Client: The target is aminopyrimidine aminohydrolase from Lactobacillales: MLFTELAREKSAKYWEMSFEHPFIEGLVTGNLSSDVFRYYLLQDRYYLEHFSKLYLYIAEKTEDKMIREHLKLNAEELKEGEIFIREGFFRDLDITEQEISETAIAPTAYHYVSHMYRQLVDGTVNTAIAGMLPCAWLYHEIGLRLIDRGSSNALYQRWIETYASEEAAAQIEKECAIINQLYQESNESEREKMLEAFVISSKMEYEFWEMSMNLEKW

The starting nanobody, numbered sequentially along its chain, is: QVQLVESGGGLVQAGGSLRLSCAVSGRTAVVKAVGWFRQAPGKEREFVATIRLRDDKTLYADSVKGRFTISRDTAKNMVFLQMNSLKIEDTALYYCAVMFLFPGNASTRPEWYAYWGQGTQVTVSS

Consultant: Every change in binding described here, like every structure, is a prediction, not a measurement.

Client: What does p.Leu101Tyr do in the binder's CDR3?

Consultant: It is predicted to weaken binding. Leu101 rests against the target's Thr162 and Ser165, and the larger tyrosine may not fit there. The variant has no reliable pose, so its contacts are unknown.

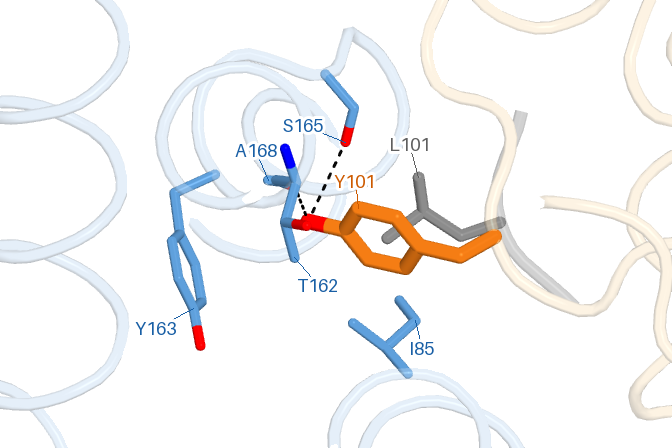
The p.Leu101Tyr swap near target Thr162 and Ser165, with the old side chain gray, the new one orange and target residues blue. In every panel, a dashed line is a polar contact in that particular model; the description keeps to bonds found in a majority of the models.

Client: What about p.Arg54Tyr in CDR2, with p.Leu101Asp, p.Phe102Leu and p.Ala114Gly in CDR3?

Consultant: Predicted binding is much weaker, with no dependable pose. Losing Arg54's salt bridges to target Glu166 and Glu167 could hurt, as could adding aspartate near an acidic surface, but no swap can be singled out.

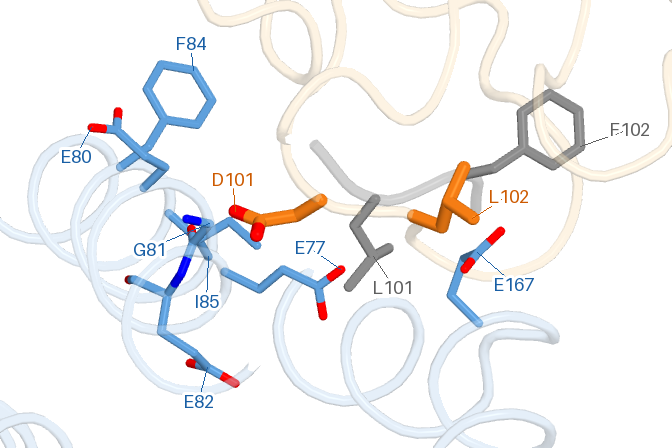
The p.Leu101Asp and p.Phe102Leu swaps, overlaid on the earlier pose, near target Glu82, Ile85 and Glu167.

Client: And p.Glu111Ile with p.Ala114Tyr, both in CDR3?

Consultant: The pair is expected to reduce affinity sharply. In the baseline, Ala114 lies against target Phe84, while Glu111 grazes Phe84 and Arg158. Tyrosine might crowd that spot, though no convincing complex emerges to show it.

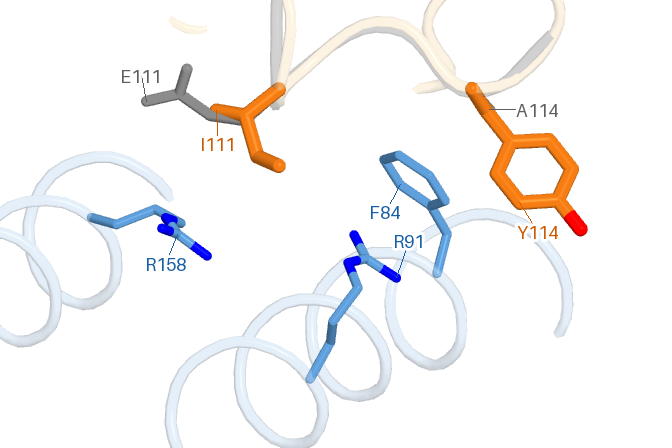
The p.Ala114Tyr and p.Glu111Ile swaps, overlaid on the earlier pose, near target Phe84 and Arg158.

Client: How does p.Ala114Gln fare alone?

Consultant: Predicted binding is essentially unchanged. Glutamine keeps the contact with target Phe84 and adds a hydrogen bond to Glu80, which may only repay the cost of shedding water. The baseline keeps alanine.

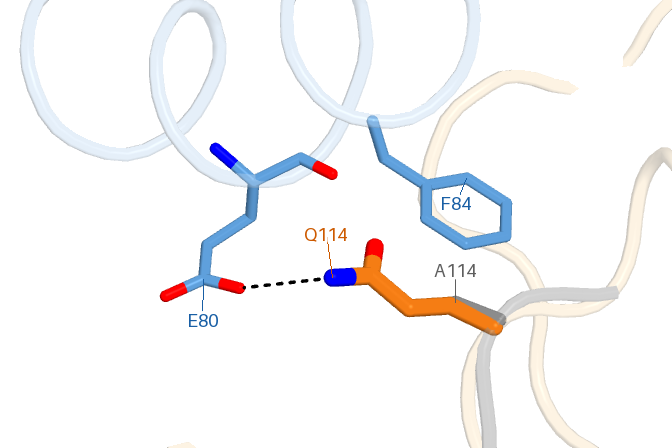
The p.Ala114Gln swap beside target Glu80 and Phe84.

Client: What if p.Lys32Thr in CDR1 joins p.Phe100Leu, p.Pro103Ala and p.Tyr115Asp in CDR3?

Consultant: Predicted binding is greatly reduced, and the placement is uncertain. The swaps remove Lys32's salt bridge to target Glu77 and the Phe100 ring that covers target Glu80 and Gly81. Either loss could matter.

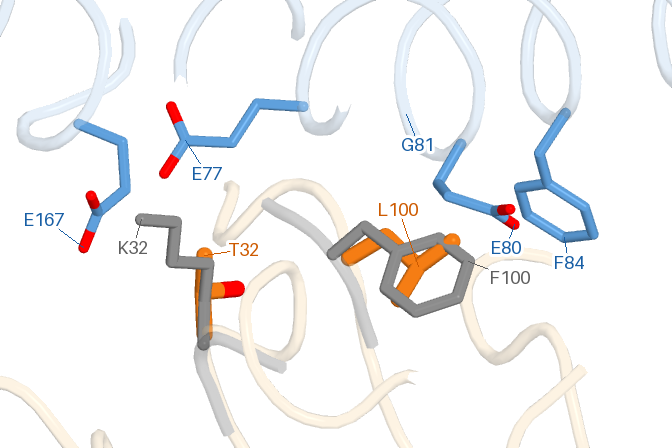
The p.Phe100Leu and p.Lys32Thr swaps, overlaid on the earlier pose, near target Glu77, Glu80 and Gly81.

Client: What comes of p.Trp112Leu with p.Tyr113Ser in CDR3?

Consultant: This trial is predicted to weaken binding severely. Trp112 spans target Arg158, Glu161 and Thr162, while Tyr113 only brushes Phe84. Smaller side chains probably cover less surface or support the loop poorly, but the pose is too doubtful to tell.

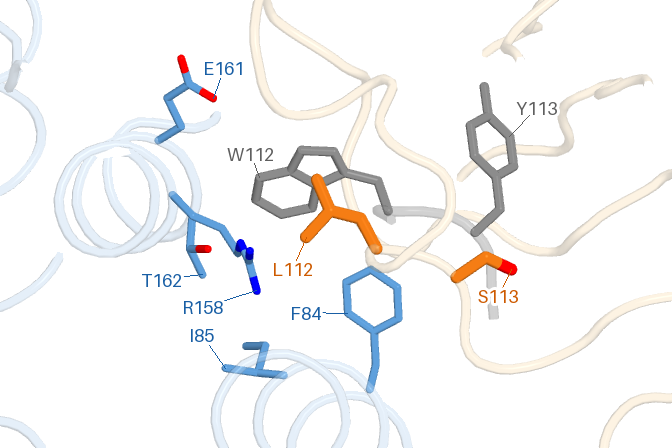
The p.Trp112Leu and p.Tyr113Ser swaps near target Phe84, Arg158, Glu161 and Thr162.

Client: How about p.Asp55Lys in CDR2, plus p.Leu101Arg, p.Ala106Ser and p.Ser107Thr in CDR3?

Consultant: Predicted binding is far weaker, without a trustworthy pose. Of the replaced residues, only Leu101 makes substantial contact, at target Thr162 and Ser165. Arginine may suit that site poorly, despite the acidic surroundings.

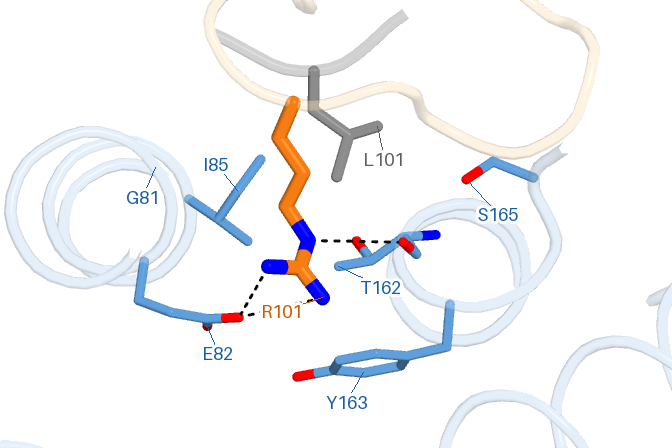
The p.Leu101Arg swap near target Glu82, Thr162 and Ser165.

Client: And p.Phe100Tyr with p.Arg109Val in CDR3?

Consultant: They are expected to reduce affinity greatly, and the complex is unresolved. Valine cannot reproduce Arg109's salt bridge to target Glu161, and tyrosine adds a hydroxyl to the ring beside target Glu80 and Gly81. Their effects cannot be separated.

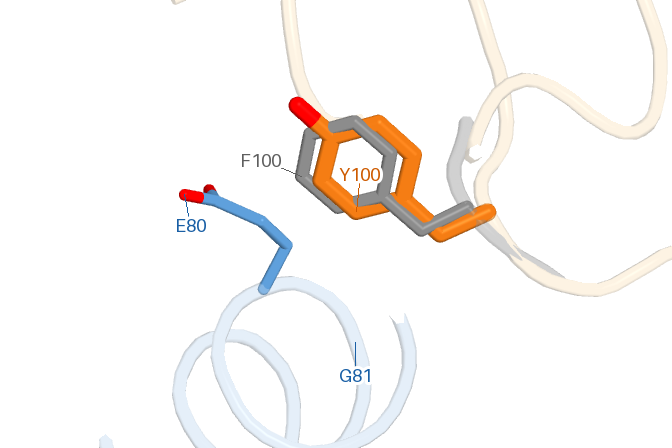
The p.Phe100Tyr swap beside target Glu80 and Gly81.

Client: What does p.Phe102Leu do by itself?

Consultant: It is predicted to strengthen binding, and it enters the baseline. Phe102 only skims target Ser165 and Glu167, whereas Leu102 nestles against Glu167 and hydrogen-bonds to Ser165 through its backbone. Binder Leu101 also gains target Gly81 and Glu82, and binder Pro103 reaches Glu161. The smaller side chain seems to let the loop settle closer, a benefit hidden when this swap had companions.

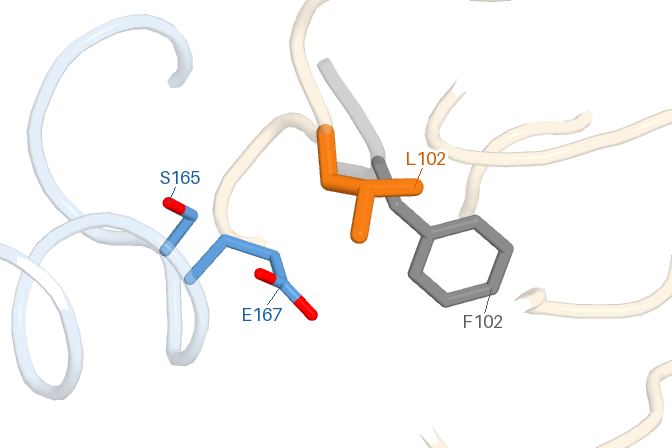
The p.Phe102Leu swap beside target Ser165 and Glu167.

Client: On that baseline, what about p.Trp112Phe?

Consultant: Predicted binding stays about level, so tryptophan remains. Both rings touch target Ile85, Arg158, Glu161 and Thr162, suggesting that either aromatic will serve. Small contact gains and losses elsewhere bring no net benefit.

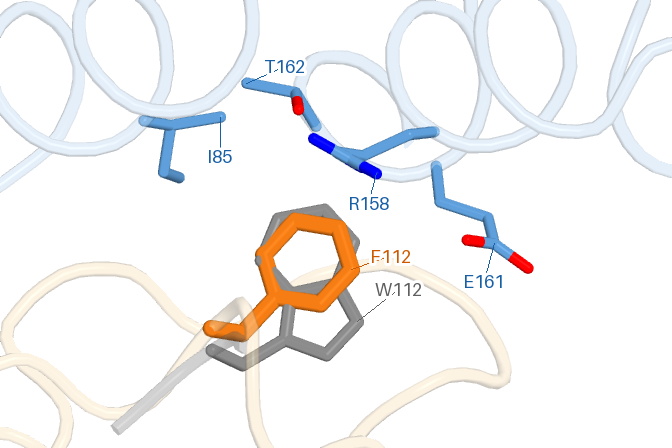
The p.Trp112Phe swap among target Ile85, Arg158, Glu161 and Thr162.

Client: And p.Phe100Leu with p.Trp112Thr?

Consultant: Predicted binding is drastically reduced, leaving no credible pose. Two rings go at once, one from target Glu80 and one from the patch around Ile85 and Thr162. The smaller replacements plausibly leave gaps.

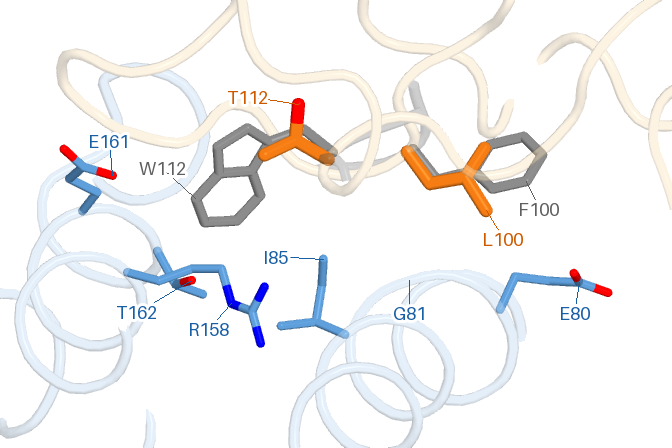
The p.Trp112Thr and p.Phe100Leu swaps near target Glu80, Ile85 and Thr162.

Client: What follows from p.Arg27Tyr in CDR1, with p.Leu101Met, p.Gly104Thr and p.Tyr113Thr in CDR3?

Consultant: The set is predicted to weaken binding markedly. Arg27's salt bridges to target Glu76 and Glu80 are forfeited. Leu101's packing and Gly104's backbone hydrogen bond to target Glu161 may also suffer, but no firm pose shows this.

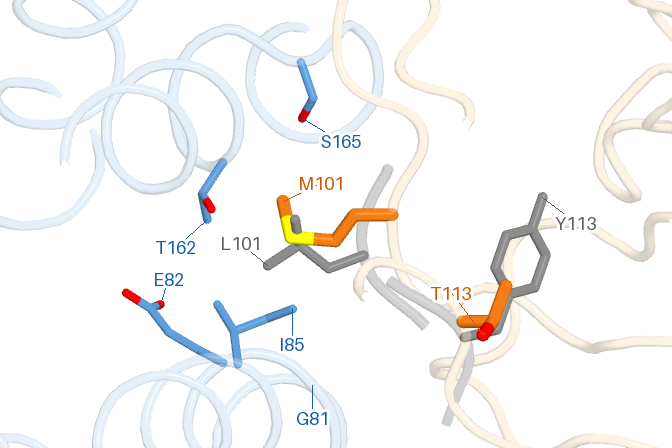
The p.Leu101Met and p.Tyr113Thr swaps, with target Gly81, Glu82 and Thr162.

Client: How do p.Gly104Ala and p.Tyr115Thr fare in CDR3?

Consultant: Predicted binding is improved, and both join the baseline. Ala104 keeps the backbone hydrogen bond to target Glu161 and adds packing against Ile147, Glu161 and Ala164. Thr115 gives up tyrosine's faint touch on target Glu80, and binder Val30 loses that residue too. The new methyl filling a small space is a likely explanation, though neither swap is tested alone.

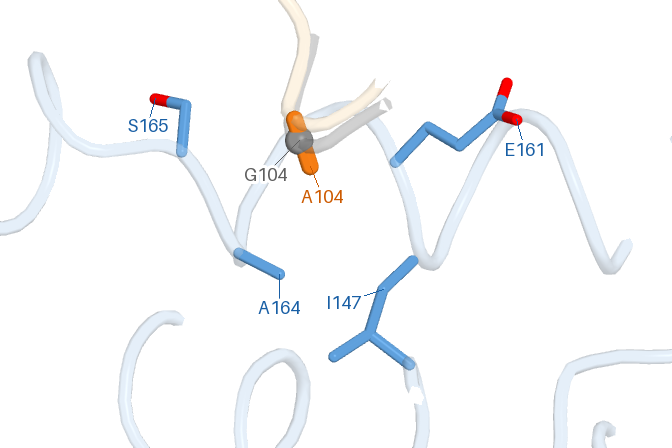
The p.Gly104Ala swap among target Ile147, Glu161 and Ala164.

Client: What about p.Lys32Asn, p.Arg54Lys, p.Phe100Val and p.Glu111Ser, across all three CDRs?

Consultant: Predicted binding is much weaker, with no settled pose. Lys32's salt bridge to target Glu77 and Phe100's ring against target Glu80 are plausible losses, since Arg54 and Glu111 make only glancing contacts in this baseline.

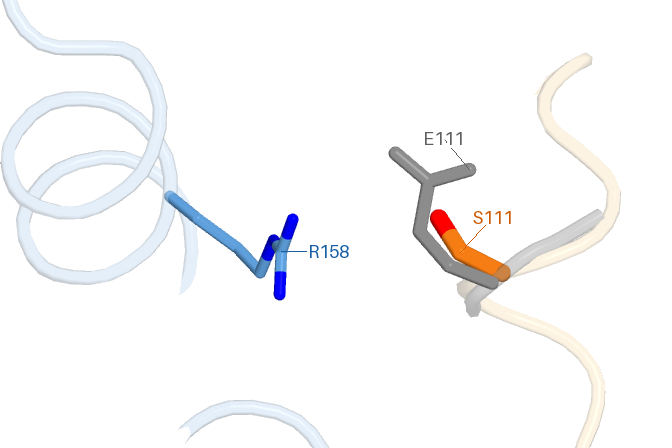
The p.Glu111Ser swap, overlaid on the earlier pose, near target Arg158.

Client: And p.Pro103Ile with p.Tyr113His in CDR3?

Consultant: They are expected to reduce affinity steeply. Pro103 leans on target Glu161, and its rigid ring may shape the loop; Tyr113 hardly reaches target Phe84. With the variant's placement unclear, the cause stays open.

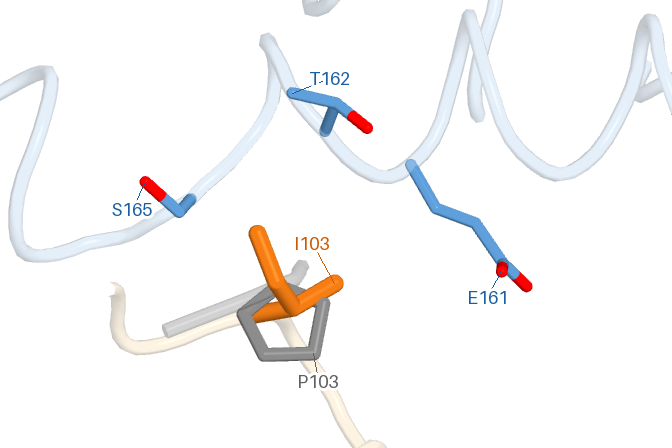
The p.Pro103Ile swap near target Glu161, Thr162 and Ser165.

Client: What of p.Val30Thr in CDR1, with p.Ala106Ser, p.Thr108Glu and p.Pro110Glu in CDR3?

Consultant: This combination is expected to enhance affinity, and all are kept. Val30 touches target Glu76 and Glu77; the similarly shaped Thr30 retains Glu77 and hydrogen-bonds to Glu80, as suits a hydroxyl among carboxylates. Ser106 just grazes target Glu161, and neither new glutamate makes a lasting contact. Binder Glu111, however, now forms a salt bridge with target Arg158, perhaps through a shift in the loop. No swap earns the credit alone.

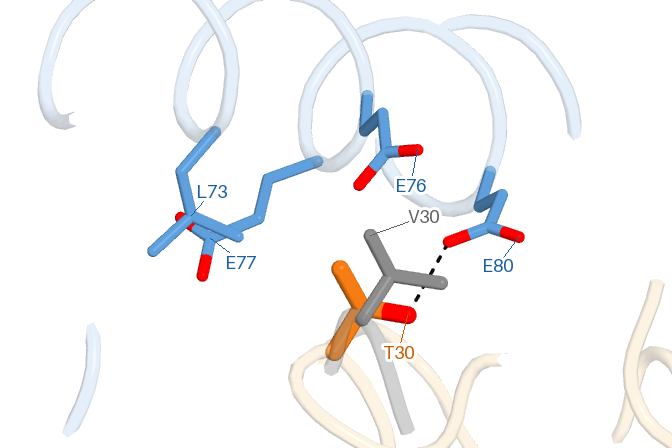
The p.Val30Thr swap near target Glu76, Glu77 and Glu80.

Client: Which design is best overall?

Consultant: That one, with far stronger predicted binding than the start and a confidently modelled interface. It carries p.Val30Thr, p.Phe102Leu, p.Gly104Ala, p.Ala106Ser, p.Thr108Glu, p.Pro110Glu and p.Tyr115Thr.

Its sequence is: QVQLVESGGGLVQAGGSLRLSCAVSGRTATVKAVGWFRQAPGKEREFVATIRLRDDKTLYADSVKGRFTISRDTAKNMVFLQMNSLKIEDTALYYCAVMFLLPANSSEREEWYATWGQGTQVTVSS

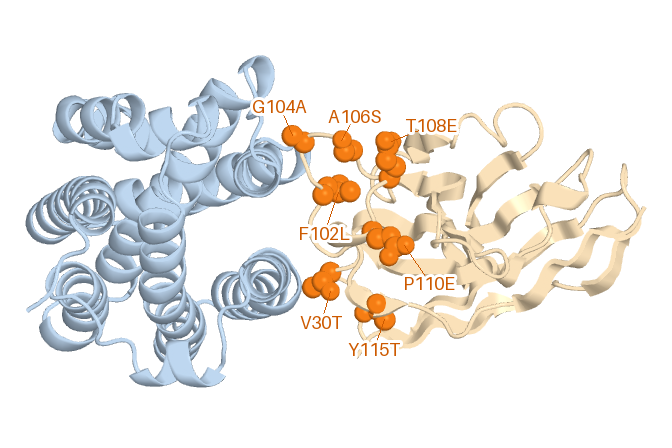
The final complex, with the target pale blue, the binder pale orange and side chains that differ from the start as orange spheres.

Client: What does this target want from a binder?

Consultant: The predictions favor positive charges facing its acidic, mostly helical surface: binder Arg27 to target Glu76, Lys32 to Glu77, Arg52 to Glu166, Arg54 to Glu166 and Glu167, and Arg109 to Glu161. Binder Thr30 offers target Glu80 a hydroxyl, and binder Glu111 complements target Arg158.

In CDR3, they favor a close fit: Phe100, leucines at 101 and 102, Pro103, a small Ala104, and tryptophan or phenylalanine at 112. Position 114 accepts alanine or glutamine against target Phe84.

They disfavor tyrosine at 101. Removing the salt bridges, or replacing the rings at 100 and 112 with smaller, nonaromatic side chains, also looks best avoided, though that evidence comes only from combined swaps.